Tuning a minibinder against an L7Ae-family ribosomal protein

The binder covers a mostly helical surface of its target, where leucines and a phenylalanine form a nonpolar patch bordered by polar and charged side chains. The target is ribosomal protein L7Ae/L30e/S12e/Gadd45 from Peptococcaceae, and the 91-residue minibinder meets it with its first and third helices.

Target sequence: MLQPMYQLLGLACRAGKLVSGDLAVKDAVAGGKGKLLLIAGDCSERTSNNFKQLALKYKIPLLECSTKADLGGSIGKTPRSVAVVIGDDFAQGVLKAAENGGVSVVKL

Starting binder: SSLLARLLSIYILLQQAIEEGNKEKAPRLQREFRRALDEFAESVSRRRKKGKGKKKKSKKRSRREEDEEEFLERLVEELRRELERLERELQ

Here is the predicted structure of the unmutated complex.
């Protein structure tokens, strides 16, 4: 069950420690701010591969969420394929909540 | 190792206890969350007072330092609102 993870993502977003959307995420990661990438499990294979490559390049852990609707809904937005957590403390919290919900970092 | 990390850990446990319907753990974790939030808020307040002293005695603080203080203050506000929502939910 991933409810705590999604609640924490919402809090991170309200605190200004999460961005979503392809361009915003790429910019944050390239700018050295990305601490944890999230992709939706129902995003296209092209999107999934693009962000897995981005995570590998910048050595950022990556989690696969349930769906675009769940990811977008957690942060009060329309369906989202991708997000990145900017703050270290929030990233560690999200990783812990995901692990407790039975989701591990994607092996790249 | 930070006050924020501890606060977020308690938040996660609280959310899990609520989801499980654990009527013993959830109230205890809510009280722990409130105490941790007060401690975090106090640390943010001390940081702000220290920054104001720098402004009076030395050169203008950087834009990055002012932005970080603003984010921390907003975070305290968001966490207070979250606690209020959880208190209503746990009645």
């Amino acid at each position: 069950m991933l409810q705590p993870m999604y609640q924490l993502l919402g809090l991170a977003c309200r605190a200004g420690k999460l961005v979503s959307g392809d361009l915003a995420v790429k910019d944050a990661v390239a700018g050295g701010k990305g601490k944890l990438l999230l992709i939706a499990g129902d995003c296209s294979e092209r999107t999934s591969n693009n962000f897995k490559q981005l995570a590998l390049k910048y050595k950022i852990p990556l989690l696969e969420c349930s769906t675009k609707a769940d990811l977008g809904g957690s942060i009060g937005k329309t369906p989202r394929s991708v997000a990145v957590v900017i703050g270290d403390d929030f990233a560690q919290g999200v990783l812990k909540a995901a692990e407790n919900g039975g989701v591990s970092v994607v092996k790249l | 190792s930070s006050l924020l990390a501890r606060l977020l850990s308690i938040y996660i446990l609280l959310q899990q206890a609520i989801e499980e319907g654990n009527k013993e753990k959830a109230p205890r974790l809510q009280r722990e969350f409130r105490r941790a939030l007060d401690e975090f808020a106090e640390s943010v307040s001390r940081r702000r007072k220290k920054g104001k002293g720098k402004k009076k005695k030395s050169k203008k603080r950087s834009r990055r330092e002012e932005d970080e203080e603003e984010f921390l203050e907003r975070l305290v506000e968001e966490l207070r609102r979250e606690l209020e929502r959880l208190e209503r939910e746990l009645q």

All structures here are computed, and the effects on binding are estimates that no experiment has tested. Each mutant is made from the template, meaning the best design so far, and is compared with it. Replacements are always in the binder, and they are carried forward only when a mutant becomes the template.

1. With Leu4Gln/Leu79Ile, is predicted binding tightened or loosened? In the template, Leu4 rests against target Asp89 and Leu79 against target Leu11. Binding looks greatly loosened, and the mutant has no reliable placement on the target. Added polarity at position 4 or altered branching at 79 may spoil the fit, but the two cannot be separated.

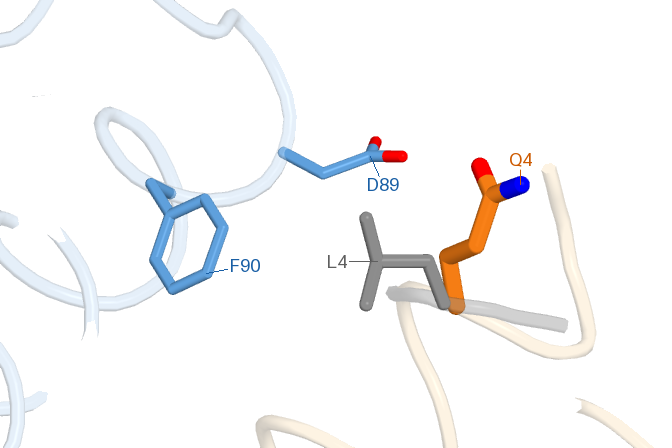
Leu4Gln is overlaid on the template's pose, with the old side chain gray, the new one orange, and target Asp89 and Phe90 blue. Here and below, any dashes link polar atoms that lie close in one sampled model; the text counts only contacts that most of the models share.

2. Does modeled binding rise after Glu78Asp/Arg85Asn? Binder Glu78 forms a salt bridge with target Arg14, while binder Arg85 puts a like charge near that arginine. No, it falls sharply, leaving the bound arrangement uncertain. Aspartate keeps the negative charge but is one carbon shorter, so it may reach the arginine poorly, although the asparagine could also be responsible.

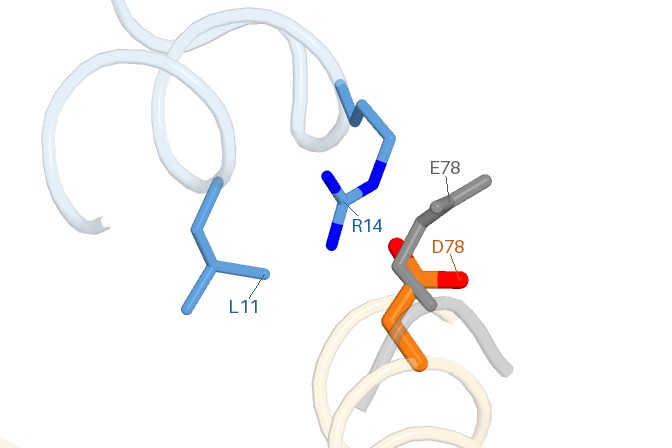
Glu78Asp is shown with target Leu11 and Arg14.

3. Would Leu8Tyr/Glu19Phe/Leu79Arg weaken or strengthen the binder's predicted grip? Binder Leu8 touches target Asp89 and Phe90, Glu19 touches target Met1 and Gln3, and Leu79 touches target Leu11. The grip weakens greatly in the model, and no dependable complex emerges. A charge at 79 or a bulky ring at 8 plausibly suits the nonpolar patch poorly.

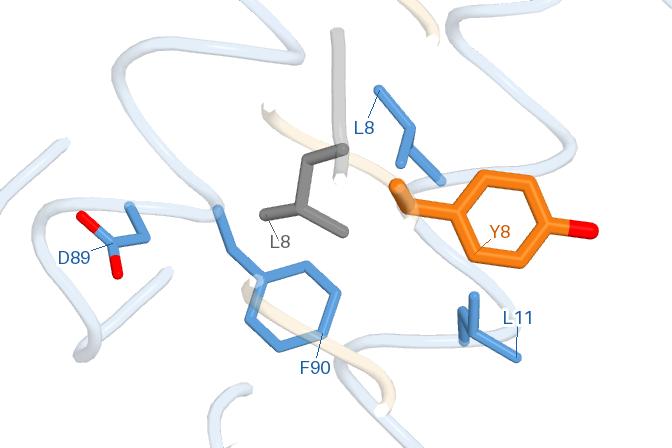
Leu8Tyr appears beside target Leu8, Leu11, Asp89 and Phe90.

4. In what direction, if any, would Leu8Asp/Gln16Ile/Glu78Asp move computed binding? Binder Leu8 lies on target Asp89 and Phe90, Gln16 meets target Pro4, and Glu78 pairs with target Arg14. The estimate moves steeply downward, with no trustworthy pose. Aspartate at 8 would put a negative charge beside target Asp89, a likely cost, though the other replacements may contribute.

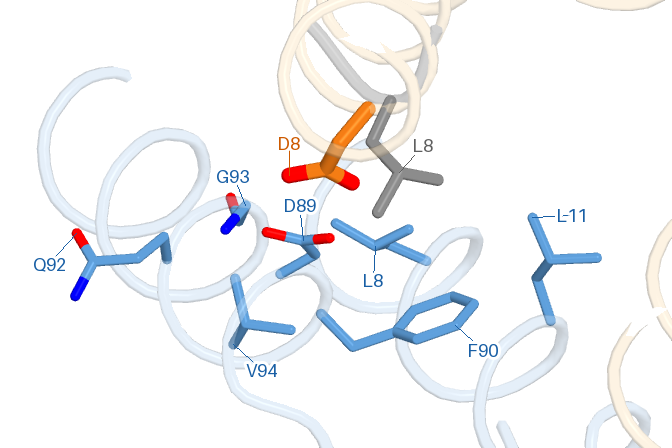
Leu8Asp is overlaid on the template's pose near target Leu8, Leu11, Asp89, Phe90 and Gly93.

5. With Ile12Val/Glu19Val/Glu24Arg, is binding expected to tighten or loosen? Binder Ile12 contacts target Leu8, Gly93 and Ala97, Glu19 contacts target Met1 and Gln3, and Glu24 has no regular partner. Seemingly neither, so the template stays. Val12 keeps only target Ala97, while Val19 and now binder Ile18 touch target Met1. Small losses and gains in packing may cancel.

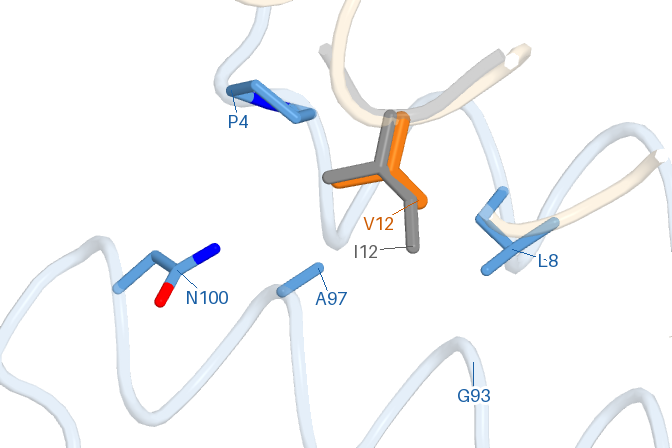
Ile12Val is shown with target Pro4, Leu8, Gly93, Ala97 and Asn100.

6. Does predicted binding rise after Leu4Asn/Leu14Val/Gln15Leu? Binder Leu4 meets target Asp89, Leu14 makes no lasting target contact, and Gln15 lies against target Pro4 and Gln7. Yes, it rises, and this mutant becomes the template. Asn4 and Leu15 keep the same partners, binder Gln16 gains target Asn100, and binder Arg85 leaves target Arg14 to hydrogen-bond with target Gln7. Binder Tyr11 and Glu19 lose their packing against target Gln7 and Gln3, respectively. Leucine may suit the nonpolar proline ring better, and reduced charge repulsion may help, but no single replacement can be credited.

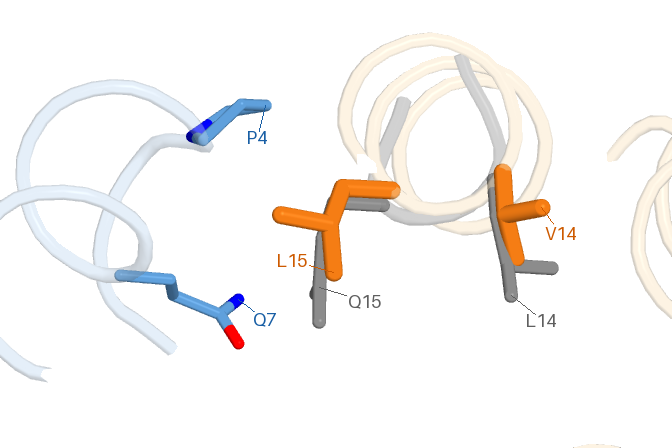
Gln15Leu and Leu14Val appear with target Pro4 and Gln7.

7. Does Ile18Leu/Glu19Tyr/Leu75Ser weaken or strengthen the modeled grip? In the new template, Ile18 has no steady partner, Glu19 grazes target Gln3 and Pro4, and Leu75 rests on target Phe90. It weakens the predicted grip considerably. Leu18 reaches target Met1 and Tyr19 settles on target Gln3 and Pro4, but Ser75 only brushes target Ala15. Losing nonpolar bulk beside the target's phenylalanine probably outweighs the added contacts.

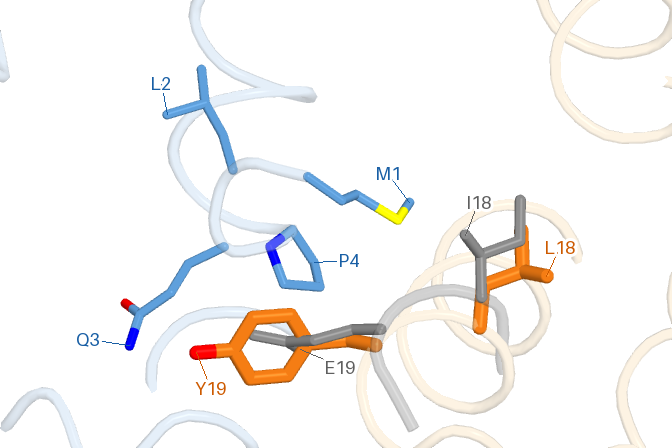
Glu19Tyr and Ile18Leu are shown with target Met1, Leu2, Gln3 and Pro4.

8. Which way, if any, would Ile18Leu/Asp67Glu/Leu75Ser move predicted binding? Of the three original residues, only Leu75 has a consistent partner, target Phe90. The prediction moves far downward, and the binder's position becomes uncertain. Small, polar serine is again a reasonable suspect, although both mutants that carry it also carry Ile18Leu.

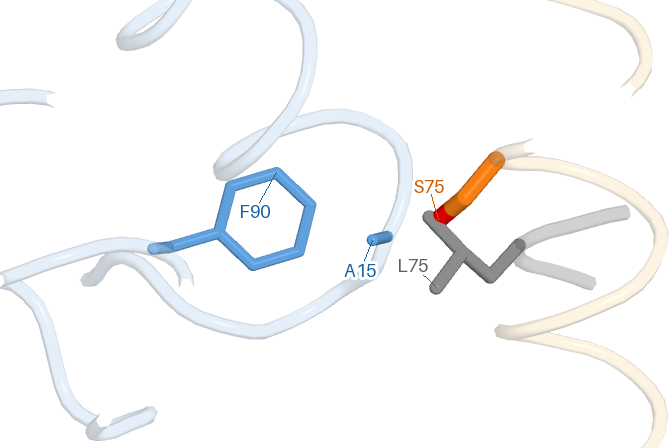
Leu75Ser appears with target Ala15 and Phe90.

9. With Gln16Met/Leu75Ile/Arg85Lys, is computed binding tightened or loosened? Binder Gln16 touches target Pro4 and Asn100, Leu75 touches target Phe90, and Arg85 hydrogen-bonds to target Gln7. Much loosened, by the look of the model. Met16 and Ile75 retain those partners and binder Glu78 gains target Leu11, but Lys85 holds no target contact. The lost hydrogen bond may matter, though the contacts hardly explain so large a drop.

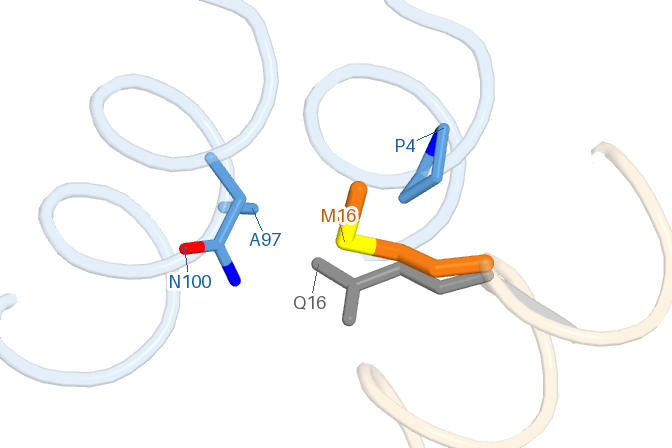
Gln16Met is shown with target Pro4, Ala97 and Asn100.

10. Is binding expected to rise after Ala5Asn/Ile12Trp/Leu75Tyr? Binder Ala5 skims target Asp89, Ile12 fits against target Leu8, Gly93 and Ala97, and Leu75 meets target Phe90. No, it is predicted to fall heavily, with no convincing bound pose. All three side chains grow, so crowding is a plausible cause, especially where tryptophan faces the target's helix.

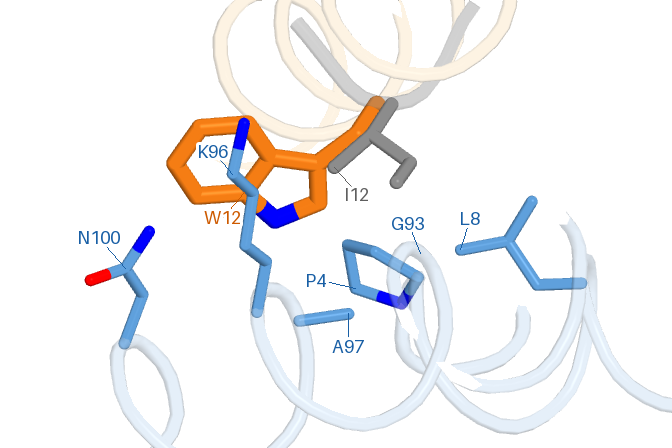
Ile12Trp appears among target Pro4, Leu8, Gly93, Lys96, Ala97 and Asn100.

11. Would Ser1Met/Arg74Lys/Glu78Ala weaken or strengthen the predicted grip? Binder Ser1 grazes target Asp89, Arg74 touches target Ala15 and hydrogen-bonds to the backbone of target Arg14, and Glu78 makes a salt bridge with that arginine. The modeled grip weakens greatly. Met1 has no stable partner, Lys74 and Ala78 make only glancing contacts, and binder Gln16 loses target Pro4. Giving up both the hydrogen bond and the salt bridge is the likeliest explanation.

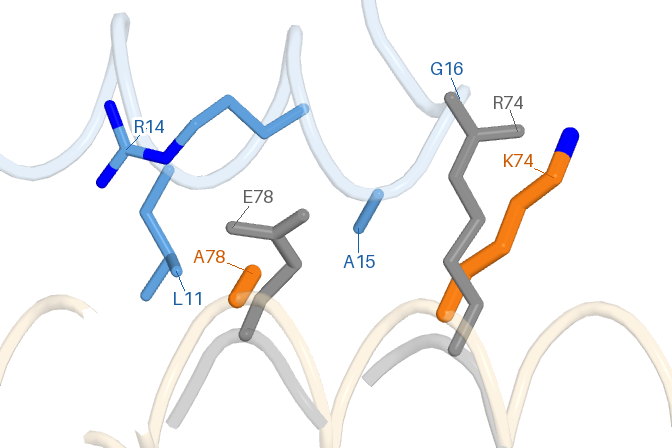
Arg74Lys and Glu78Ala are shown with target Leu11, Arg14, Ala15 and Gly16.

12. In what direction, if any, does Leu8Gln/Leu15Ala/Arg74Asn shift modeled binding? Binder Leu8 covers target Asp89 and Phe90, Leu15 covers target Pro4 and Gln7, and Arg74 engages target Ala15 and the backbone of target Arg14. It shifts sharply downward, and the complex is too uncertain to read. Removing two leucines probably strips away useful packing, while asparagine may be too short for the backbone bond.

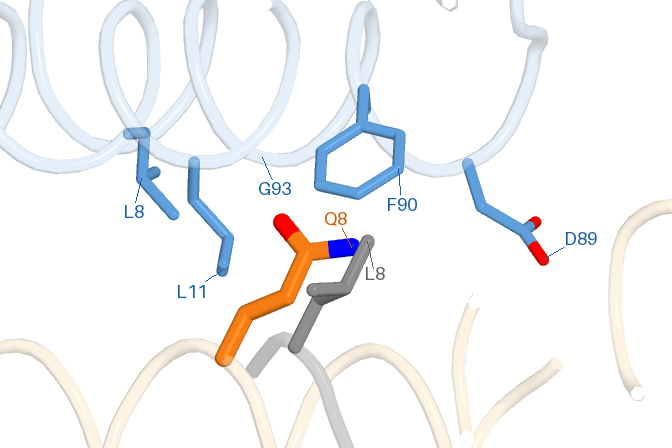
Leu8Gln appears with target Leu8, Leu11, Asp89, Phe90 and Gly93.

13. With Leu3Pro/Glu19Tyr, is predicted binding tightened or loosened? Binder Leu3 has no regular target contact, and Glu19 lightly touches target Gln3 and Pro4. Tightened, by the look of it, and both replacements enter the template. Tyr19 lies across target Leu2, Gln3 and Pro4. Pro3 has no partner, but neighboring Ser2 gains a hydrogen bond to target Asp89. Binder Gln16, Arg74 and Leu75 lose their packing against target Asn100, Ala15 and Phe90, respectively. The broad ring may cover the target's N-terminal end better, and proline may reshape the start of the binder's helix. Tyr19 also occurs in mutant 7, so it does not guarantee a gain.

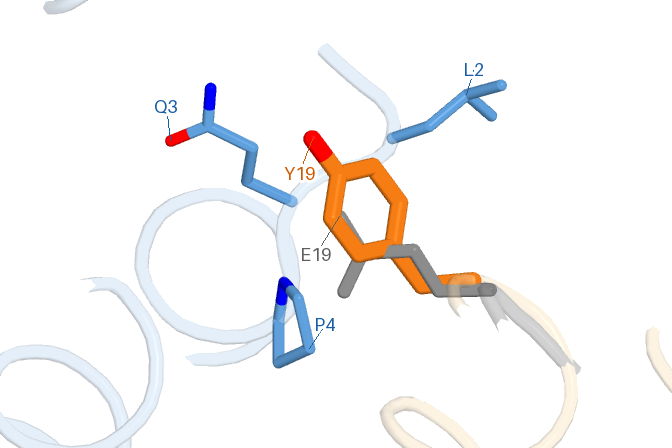
Glu19Tyr is shown with target Leu2, Gln3 and Pro4.

14. Does computed binding rise after Ile12Val/Arg61Ala/Arg74Lys? Binder Ile12 now touches target Leu8 and Gly93, Arg61 sits in a loop without a target partner, and Arg74 bonds to the backbone of target Arg14. No, it stays flat, and the template is kept. Val12 shifts to target Ala97 and Lys74 loses the bond, while binder Ala5 gains target Asp89 and Leu75 regains target Phe90. This packing may offset the losses.

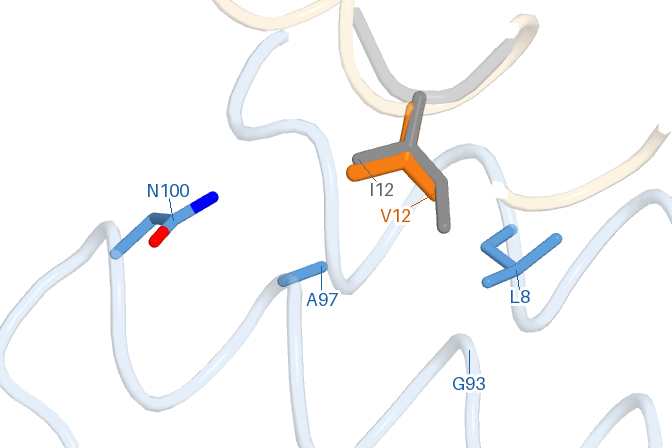
Ile12Val appears with target Leu8, Gly93, Ala97 and Asn100.

15. Is Ile18Leu/Phe71Gly/Glu78Ala expected to weaken or strengthen the grip? Binder Ile18 has no steady partner, Phe71 lies against target Lys17 and Phe90, and Glu78 pairs with target Arg14. The predicted grip weakens severely. Leu18 and Gly71 hold no target contact, and Ala78 merely skims the surface, although binder Arg74 and Leu75 regain target Ala15 and Phe90. The missing ring and salt bridge probably account for the drop, and glycine may also destabilize the helix.

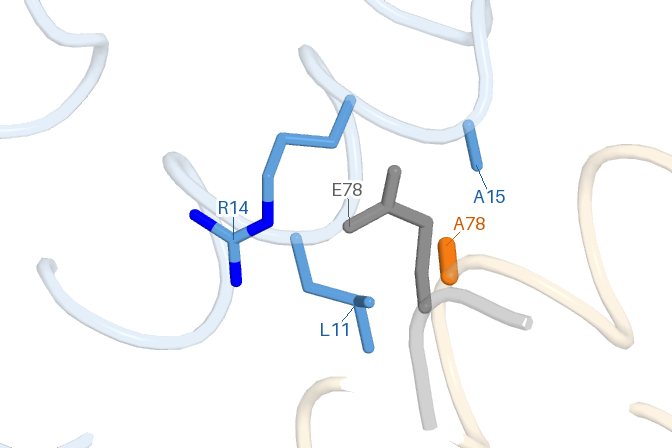
Glu78Ala is shown with target Leu11, Arg14 and Ala15.

16. Which way, if any, would Ser2Thr/Arg74Lys/Glu89Arg move modeled binding? Binder Ser2 hydrogen-bonds to target Asp89 and Arg74 to the backbone of target Arg14, while binder Glu89 has no lasting contact. The estimate moves downward. Both bonds disappear, Arg89 grazes target Leu2, and binder Leu75 regains target Phe90. Since mutant 14 tolerates Lys74, the change at position 2 or the charge reversal at 89 seems the likelier cause.

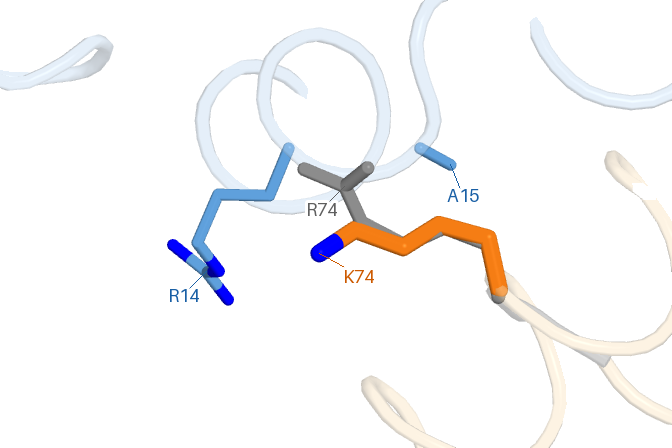
Arg74Lys appears beside target Arg14 and Ala15.

17. With just Ser2Thr/Arg74Lys, is predicted binding tightened or loosened? The template's serine and arginine bond to target Asp89 and the backbone of target Arg14, respectively. Seemingly neither, and the template stands. Thr2 keeps its bond this time, Lys74 only brushes target Arg14 and Ala15, and binder Leu75 again meets target Phe90. The comparison implicates Glu89Arg in the previous mutant, at least alongside these two replacements, although its faint contact does not reveal why.

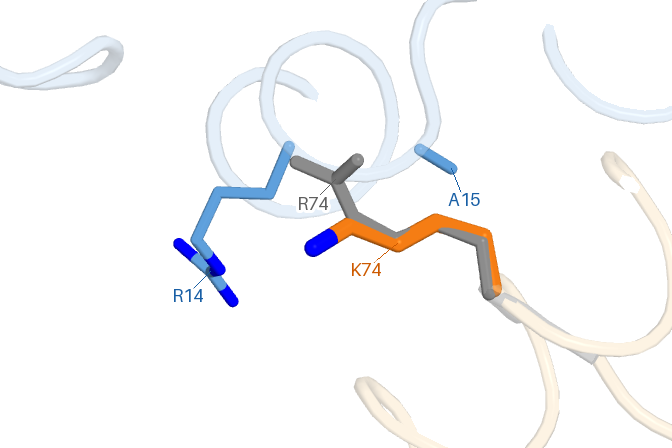
Arg74Lys is shown with target Arg14 and Ala15.

18. Does modeled binding rise after Phe71Tyr/Arg74Lys/Arg85Tyr? Binder Phe71 touches target Lys17 and Phe90, Arg74 bonds to the backbone of target Arg14, and Arg85 bonds to target Gln7. No, it falls. Tyr71 keeps its partners, but both hydrogen bonds go. Binder Tyr85, Leu15 and Ile18 gather against target Met1, and Leu75 regains target Phe90. As in mutant 9, losing the bond from position 85 may be costly, though the added hydroxyl at 71 cannot be excluded.

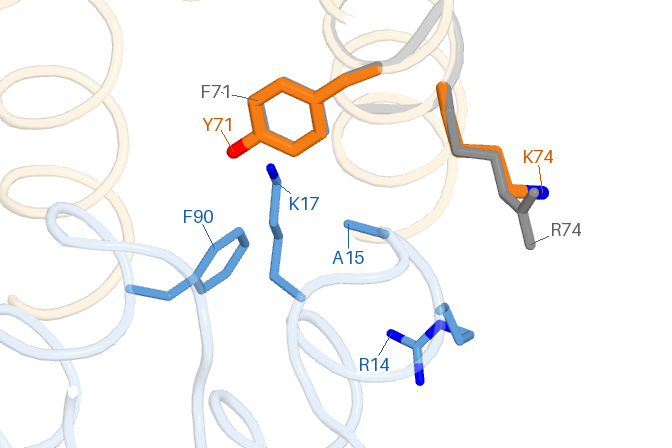
Phe71Tyr and Arg74Lys appear with target Arg14, Ala15, Lys17 and Phe90.

19. Would Leu7Ala/Lys56His weaken or strengthen the computed grip? Neither binder Leu7, in the first helix, nor Lys56, in the second, consistently touches the target. The predicted grip is essentially unchanged, so the template remains. The new residues also lack partners, while binder Ser2 and Asn4 lose their contacts with target Asp89, which suggests that those contacts are dispensable.

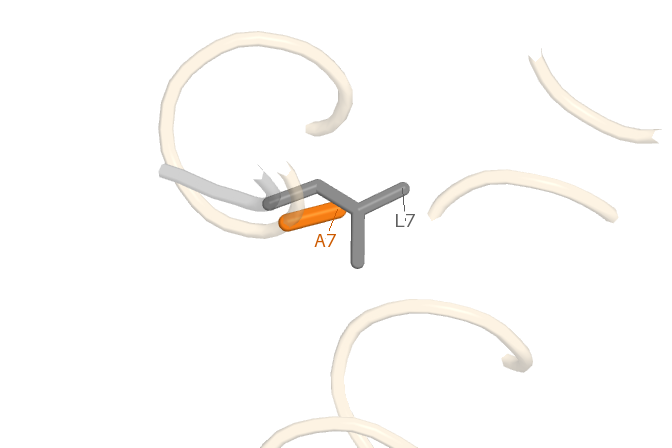
Leu7Ala is shown with no target residue near enough to draw.

The best design overall is mutant 13, which carries Leu3Pro/Leu4Asn/Leu14Val/Gln15Leu/Glu19Tyr relative to the start. It is predicted to bind far better than the starting binder, and its interface is modeled with confidence.

Final binder: SSPNARLLSIYILVLQAIYEGNKEKAPRLQREFRRALDEFAESVSRRRKKGKGKKKKSKKRSRREEDEEEFLERLVEELRRELERLERELQ

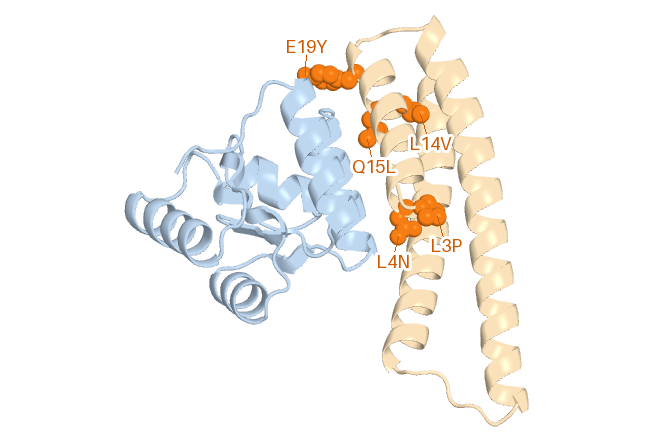
The final complex shows the target in pale blue and the binder in pale orange, with side chains that differ from the start as orange spheres.

The predictions favor a binder whose first helix offers a largely nonpolar face. Binder Leu8 meets target Asp89 and Phe90, Tyr11 meets target Leu8 and Leu11, and a compact isoleucine or valine at 12 faces the target helix bearing Gly93 and Ala97. Binder Leu15, Gln16 and Tyr19 surround target Pro4. Leucine at 15 and tyrosine at 19 each arrive with a predicted gain, though neither is tested alone.

On the third helix, the models favor nonpolar bulk at binder Phe71, Leu75 and Leu79, near target Phe90 and Leu11. They also favor keeping the glutamates at 78 and 82 that pair with target Arg14, and the arginine at 85 that hydrogen-bonds to target Gln7. Binder Tyr11 and Glu82 are never varied, so their value is inferred from contacts alone. The hydrogen bonds from binder Ser2 and Arg74 appear more expendable.

The predictions argue against polar or charged residues at binder position 8, serine at 75, large rings at 12 and 75, glycine at 71, a shorter side chain at 78, arginine at 79 or 89, and giving up Arg85. Most of these warnings come from combined replacements, so they mark likely risks. Extra contact with target Met1 never accompanies a predicted gain, and it seems a poor substitute for the central packing and the salt bridges to target Arg14.